Tuning a nanobody against an ABM domain-containing protein

The target is an ABM domain-containing protein from Alphaproteobacteria: MAIMMISDVAGQSVEGYERVLETVQPHYADAQGFLMHSAHATEGGWRIVEVWESREDAGRFFAQHVAPNLPKGIQPKARFESLHTLVRR

The starting nanobody, numbered sequentially rather than by an antibody scheme, is: QVQLVESGGGLVQAGGSLRLSCAASGYTSSILLEGWYRQAPGKERELVAGIIVRRGDTYYADSVKGRFTISRDNAKNTVYLQMNSLKPEDTAVYYCAALVANSDQFTYWGQGTQVTVSS

Structure prediction before any mutation:
């Protein structure tokens, strides 16, 4: 059952988000279990919302590609929610 | 809350071996993944090896495949990195890290342990 990963990144800027995305984006095509990435600005930083086939797949990708590239002092807060329904094109 | 304490770093000659340990406390059932990262002077931090706690799946950077092995002792909440056939380019500060879902912070890091490989 697919899961939603919601990450709140306090203090992140649009420039900071785009720099990380530039490094990470090429890896999504081959990422086991990846389904969707979206992001938007919040009052305190940035929110990333992703959909994965499992939280283990999301965690592996984060460890491999996201964690090494986070700016110093940026600490995401992430939660996982099981999706009852996922409809895609 | 998770605390991670590394040990086992040191100085070793090329071709030698070291075993790093990372003891976790406080967490404990919430850890999704543990891993080892390294950072050499002037270089970016990179993932060396990781283990998915519930499934036991392991994965490695290409530069260490066949030489390094990650393992976990679930009873002791301790993850290990066995480093064999060490090369001077393996010289770095090695950090243990854990990903913890549905916590006040997603990533927890140890303080790091120096590994130095002399030629």
């Amino acid at each position: 059952m697919a899961i939603m990963m919601i990450s709140d990144v306090a203090g992140q800027s649009v420039e900071g988000y785009e720099r990380v995305l530039e490094t990470v984006q090429p890896h999504y095509a081959d990422a086991q279990g990846f389904l969707m990435h979206s992001a938007h600005a919040t009052e305190g930083g940035w929110r990333i919302v992703e959909v994965w086939e499992s939280r283990e797949d999301a965690g592996r990708f984060f460890a491999q590609h996201v964690a090494p590239n986070l700016p110093k002092g940026i600490q995401p807060k992430a939660r996982f929610e099981s999706l009852h329904t996922l409809v895609r094109r | 809350q998770v605390q991670l304490v590394e040990s086992g770093g040191g100085l070793v000659q090329a071709g030698g071996s070291l075993r790093l340990s990372c003891a976790a406390s406080g967490y404990t059932s919430s850890i999704l993944l543990e891993g080892w990262y390294r950072q050499a002077p002037g270089k970016e931090r990179e993932l060396v090896a990781g283990i998915i706690v519930r499934r036991g799946d392991t994965y490695y950077a290409d530069s260490v495949k066949g030489r390094f092995t990650i393992s976990r002792d679930n009873a002791k909440n301790t993850v290990y990195l066995q480093m064999n056939s060490l090369k001077p380019e393996d010289t770095a500060v090695y950090y243990c890290a854990a990903l913890v879902a549905n916590s006040d912070q997603f990533t927890y890091w140890g303080q790091g342990t120096q590994v130095t490989v002399s030629s």

Every structure and binding outcome here comes from a computed prediction of the interface, not from a measurement.

What happens if the binder takes Leu33 to Tyr in CDR1 and Asn102 to Trp in CDR3? Predicted binding is greatly reduced, and the starting design remains the parent. Leu33 rests against the target's Gly59 and Ala63, whereas tyrosine finds no lasting partner. Trp102 keeps the backbone pairing with target Ala78 but loses asparagine's hydrogen bond to the Phe80 backbone. The binder's Leu32 also leaves target Arg55 and Glu56. Either ring may be too bulky, but their effects cannot be separated.

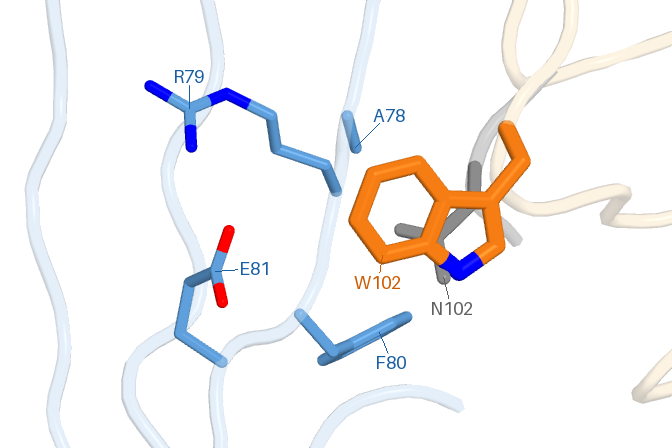
Asn102 to Trp is shown with the old side chain in gray, the new one in orange, and target Ala78, Arg79, Phe80 and Glu81 in blue. Throughout, dashed lines are the polar contacts of just the one model drawn; some don't hold up in repeat predictions, and the text doesn't count them.

How does CDR1 respond to charges, with Leu32 to Asp and Leu33 to Lys? The candidate comes out far behind in the prediction. In the parent, these leucines cover target Arg55, Glu56, Phe80, Gly59 and Ala63. The candidate cannot be placed reliably on the target, so its contacts are unknown. Burying charged groups is costly, which plausibly accounts for the loss.

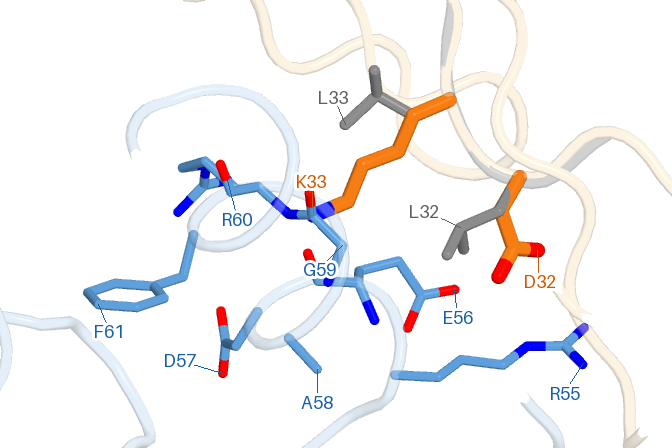
Leu32 to Asp and Leu33 to Lys are laid onto the parent's pose, beside target residues Arg55 through Phe61.

Does Arg55 to His in the binder's CDR2 make a difference? Predicted binding is essentially unchanged, and the parent stays. Both side chains lie against target Glu56, suggesting that this contact does not need arginine's length or full positive charge.

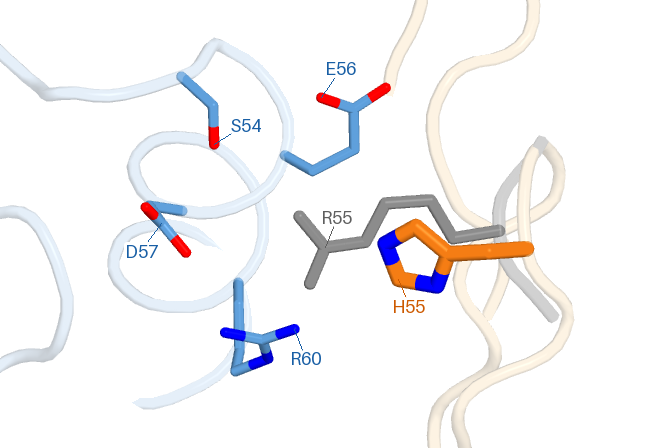
The binder's Arg55 to His appears with target Ser54, Glu56, Asp57 and Arg60.

What about an acid in CDR3, Thr107 to Glu? It comes out about level and is not kept. Threonine only grazes target Phe62 and Gln75, while glutamate settles against Phe62. The binder's Ile52 gains contact with target Arg60, and its Arg55 forms a salt bridge to target Asp57. However, CDR3 loses its backbone hydrogen bonds to target Pro76 and Ala78, along with its contact with Arg79, so gains and losses may cancel.

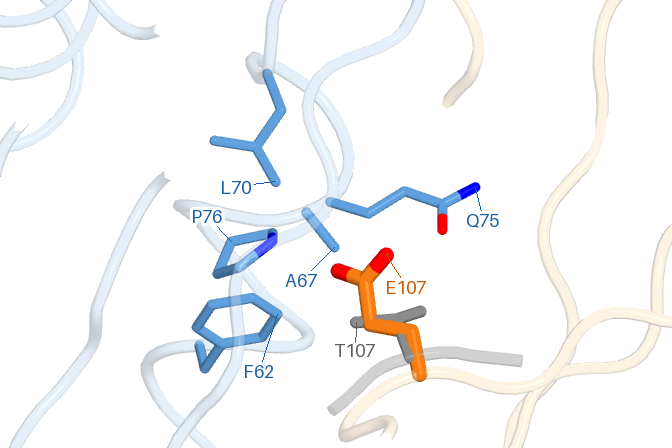
Thr107 to Glu is drawn among target Phe62, Ala67, Leu70, Gln75 and Pro76.

And a base there, Thr107 to Lys, together with Ala101 to Val? The modelled interface deteriorates sharply. Val101 touches target Phe80 as alanine does, and Lys107 reaches target Ala67, but the binder's Phe106 loses its backbone hydrogen bond with target Pro76. Either the branched valine or the new charge could be unsettling CDR3.

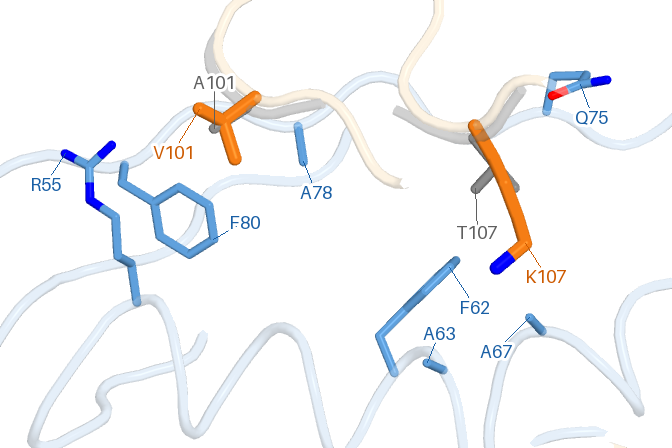
Thr107 to Lys and Ala101 to Val are shown with target residues including Phe62, Ala67, Gln75 and Phe80.

How does Arg54 to Leu in CDR2 fare alongside Phe106 to Val in CDR3? The pair is strongly disfavored by the calculation. Leucine cannot form arginine's salt bridge with target Glu56, and the binder's Leu32 loses touch with that residue too. Val106 keeps the backbone bond to target Pro76 and still meets Phe62 and Ala78, but falls short of Met5 and Phe80. The lost charge pair and the smaller hydrophobic side chain may both contribute.

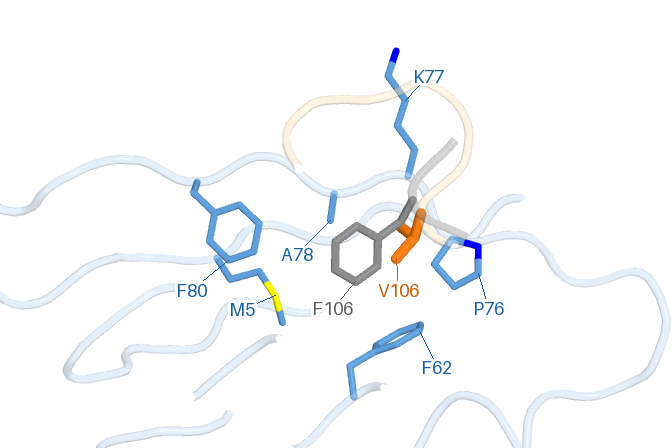
Phe106 to Val is seen against target Met5, Phe62, Pro76, Lys77, Ala78 and Phe80.

What follows from Leu33 to Ile with Phe106 to Thr? The combination is predicted to diminish binding. Ile33 stays on target Gly59 and exchanges Ala63 for Arg60. Thr106 adds hydrogen bonds to the backbone of target Pro76 and Ala78, yet gives up contacts including Met5 and Phe80. Polar bonds seem a poor substitute for the ring, although the change at position 33 may share the blame.

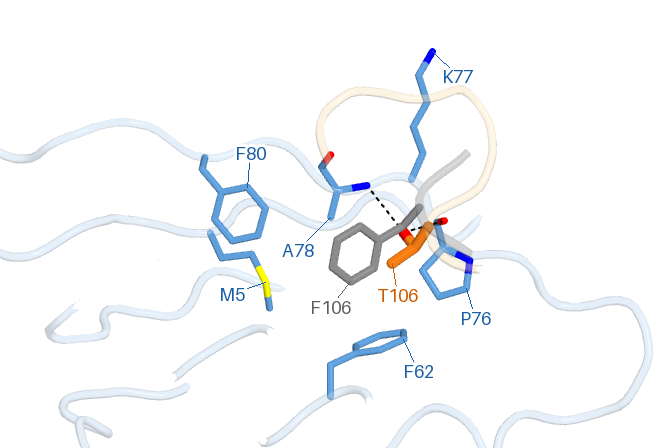
Phe106 to Thr appears beside target Met5, Phe62, Pro76, Lys77, Ala78 and Phe80.

What does Thr107 to Leu do on its own? It is predicted to boost binding, and this candidate becomes the parent. Where threonine merely brushes target Phe62 and Gln75, leucine lies against Phe62. Glutamate reaches that residue too, without benefit, so the gain probably comes from offering a nonpolar side chain while preserving CDR3's backbone hydrogen bonds.

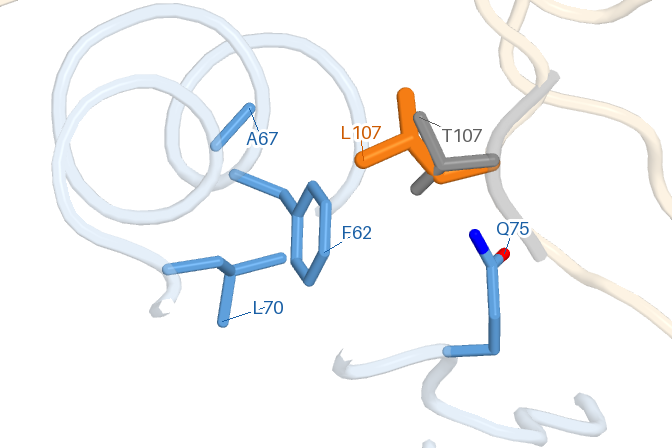
Thr107 to Leu is shown near target Phe62, Ala67, Leu70 and Gln75.

With Leu107 in place, does Ser103 to Gly in CDR3 matter? The prediction hardly moves, and serine is retained. Either residue only skims target Ala78, so the serine side chain seems to contribute little. The binder's Leu33, which touches target Arg60 in the new parent, loses that contact at no evident cost.

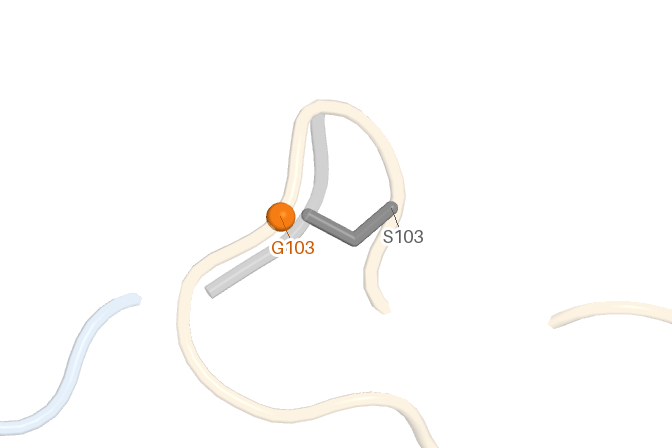
Ser103 to Gly is shown with no target residue near enough to be drawn.

How about Arg54 to His combined with Ala101 to Pro? Predicted binding stays about the same, and neither mutation is carried forward. His54 drops the salt bridge to target Glu56 and has no steady partner. Ala101 only brushes target Arg55 in this parent, while Pro101 meets target Phe80 and the binder's Phe106 loses touch with it. The salt bridge may be dispensable, or proline may compensate for its loss.

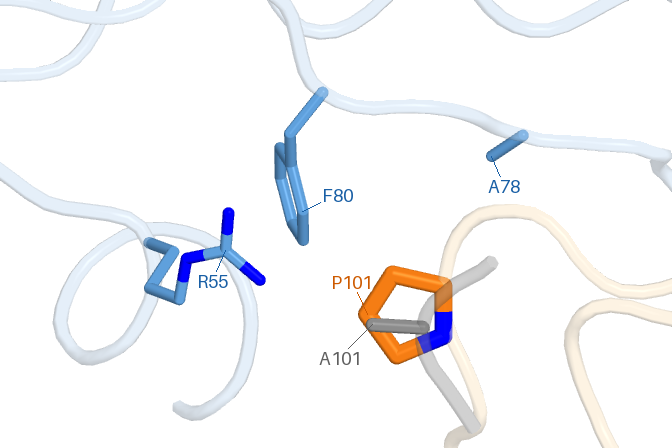
Ala101 to Pro is drawn with target Arg55, Ala78 and Phe80.

What is the effect of Phe106 to Asn alone? Predicted binding is reduced. Asparagine keeps the backbone pairing with target Pro76 and adds a hydrogen bond to the Ala78 backbone, but abandons Met5, Phe62 and Phe80. As a single mutation, it gives clearer evidence that this patch of the target prefers hydrophobic cover to an extra polar bond.

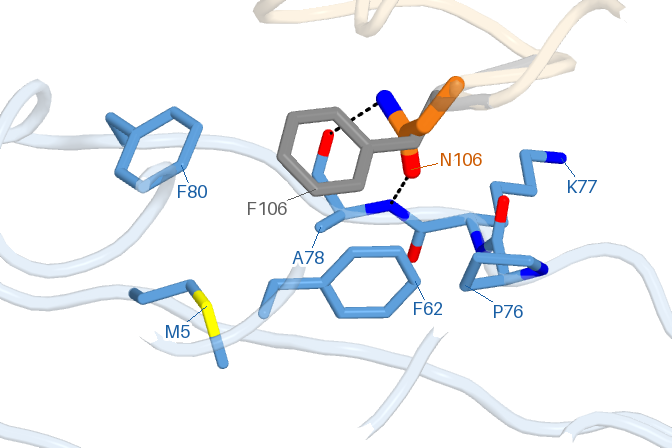
Phe106 to Asn is set among target Met5, Phe62, Pro76, Lys77, Ala78 and Phe80.

And a larger ring, Phe106 to Trp? This candidate also comes out behind in the prediction. Tryptophan retains target Met5, Phe62, Ala78 and Phe80, plus the backbone bond to Pro76, while the binder's Leu33 shifts from target Ala63 to Gly59. These contacts do not clearly explain the loss, though the bigger ring may fit the space less comfortably.

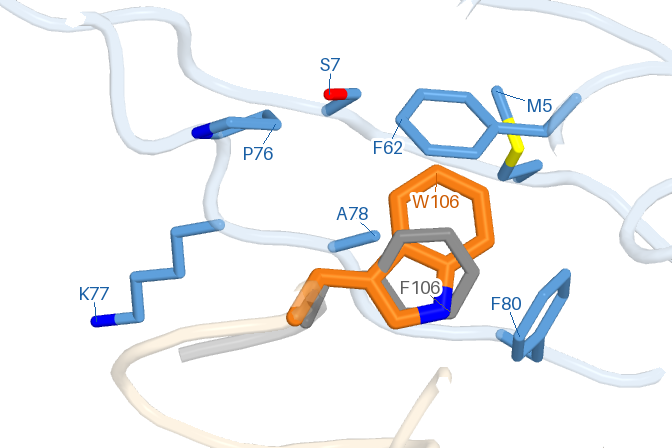
Phe106 to Trp is shown with target residues including Met5, Ser7, Phe62, Ala78 and Phe80.

What comes of Leu33 to Val in CDR1 with Ile52 to Asp in CDR2? The modelled interface improves, and both mutations join Leu107 in the parent. Val33 touches target Gly59 in place of Arg60 and Ala63, and the binder's Leu99 picks up Ala63. Asp52 stays against target Glu56 but leaves Arg60, while the binder's Tyr59 loses target Gln64. A smaller residue at 33 might let the target helix sit more snugly. Still, an acid beside Glu56 is no obvious advantage, and neither mutation can be credited alone.

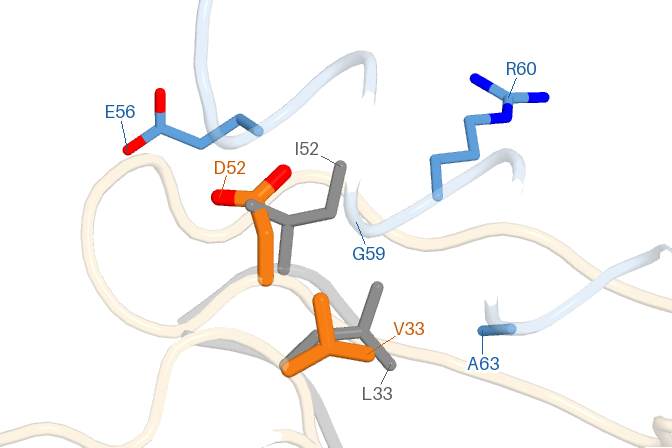
Leu33 to Val and Ile52 to Asp appear with target Glu56, Gly59, Arg60 and Ala63.

Does neutralizing that acid, Asp52 to Asn, change anything? Predicted binding is practically unchanged, so Asp52 stays. Asparagine remains against target Glu56 and gains a hydrogen bond to its backbone, while the binder's Arg54 loses its salt bridge to the same residue. A negative charge at position 52 therefore appears unnecessary.

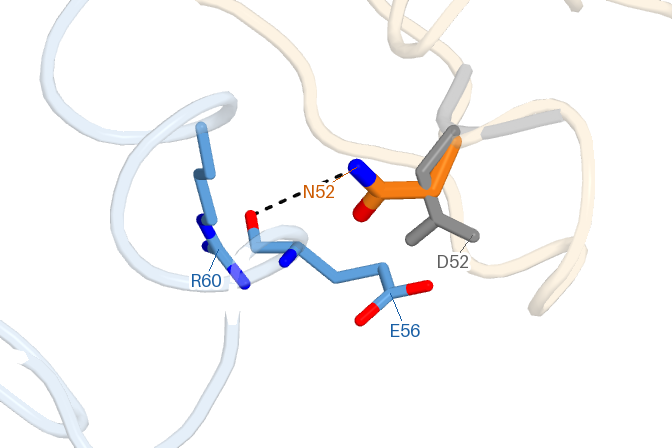
Asp52 to Asn is drawn beside target Glu56 and Arg60.

What happens with Leu32 to Gly in CDR1? The mutation is disfavored by the calculation. Leucine spans Arg55 and Glu56 on the target's helix and Phe80 on its strand, whereas glycine holds none of them. The binder's Asn102 also loses its hydrogen bond to the Phe80 backbone, and its Asp52 comes close to the like charge of target Glu56. Leu32 probably helps position the neighboring loops as well as covering the target itself.

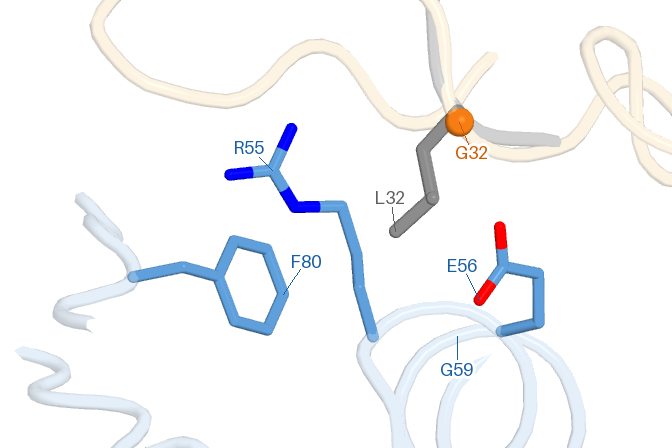
Leu32 to Gly is shown with target Arg55, Glu56, Gly59 and Phe80.

How does Arg54 to His fare when its partner is Leu99 to Thr in CDR3? Predicted binding is greatly reduced. His54 touches target Glu56 without the salt bridge. The smaller, more polar Thr99 keeps target Phe62 but loses Gly59 and Ala63. Since His54 is tolerated in an earlier candidate, suspicion falls on Thr99, though the parent and the accompanying mutation differ there.

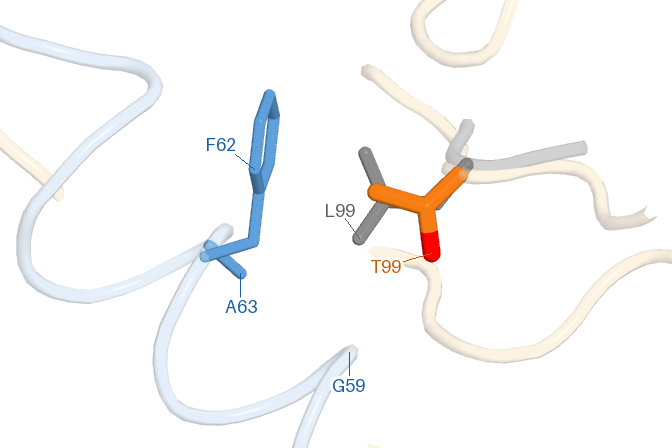
Leu99 to Thr is seen next to target Gly59, Phe62 and Ala63.

What about Ser103 to Gln with Phe106 to Val, both in CDR3? The modelled interface deteriorates, and the parent stands. Gln103, like serine, hardly reaches the target. Val106 keeps the backbone bond to target Pro76 but loses Met5, Lys77 and Phe80. Given the other replacements at 106, the missing ring is the likelier cause.

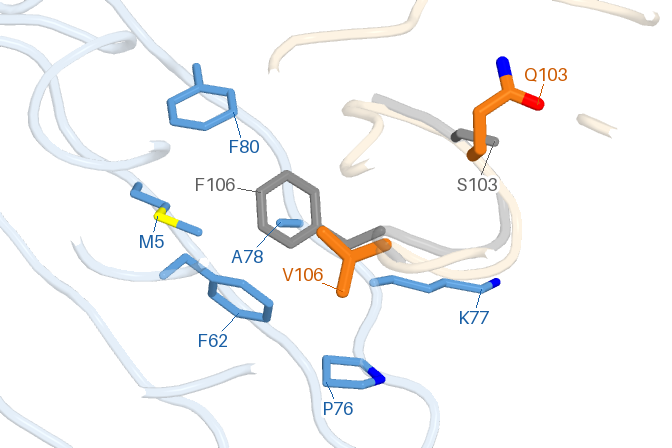
Phe106 to Val and Ser103 to Gln appear with target Met5, Phe62, Pro76, Lys77, Ala78 and Phe80.

The best design overall carries Leu33 to Val, Ile52 to Asp and Thr107 to Leu. It comes out far ahead of the start in the prediction, with a confidently modelled interface, and its sequence is: QVQLVESGGGLVQAGGSLRLSCAASGYTSSILVEGWYRQAPGKERELVAGIDVRRGDTYYADSVKGRFTISRDNAKNTVYLQMNSLKPEDTAVYYCAALVANSDQFLYWGQGTQVTVSS

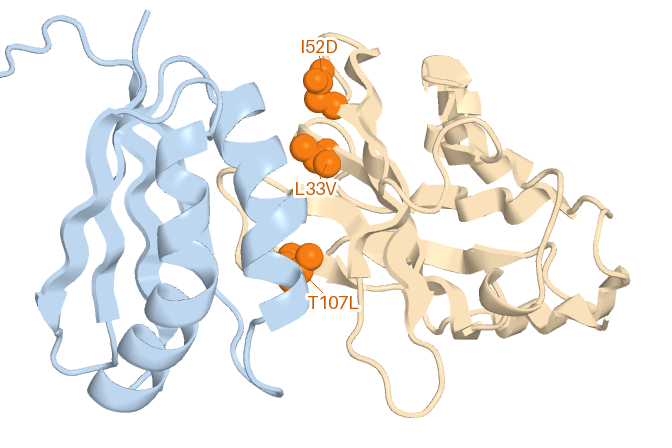
The final complex shows the target in pale blue and the binder in pale orange, with the changed side chains Val33, Asp52 and Leu107 as orange spheres.

The predictions favor a binder that lays well-fitted hydrophobic side chains across the target's helix around Phe62 and the neighboring strand. Phenylalanine is preferred at binder position 106, where it reaches target Met5, Phe62 and Phe80. Leucine is favored at 32, probably at 99, and at 107, where it first meets target Phe62 and rests on Ala67 in the final design. Backbone hydrogen bonds join binder Asn102 and Phe106 to target Ala78 and Pro76, and appear worth preserving. The binder's framework residues Tyr37, Leu47 and Tyr59 also contact the target, but their preferences are untested.

Near target Glu56 and Gly59, the calculation favors valine at binder position 33 paired with a short polar residue at 52, either aspartate or asparagine. Binder positions 55 and 103, and perhaps 54, allow some freedom. The predictions argue against shrinking or enlarging the binder's Phe106 and against stripping the side chain from its Leu32. On the evidence of paired mutations, they also discourage charges at 32 and 33, large rings at 33 and 102, threonine at 99, and lysine at 107 combined with valine at 101.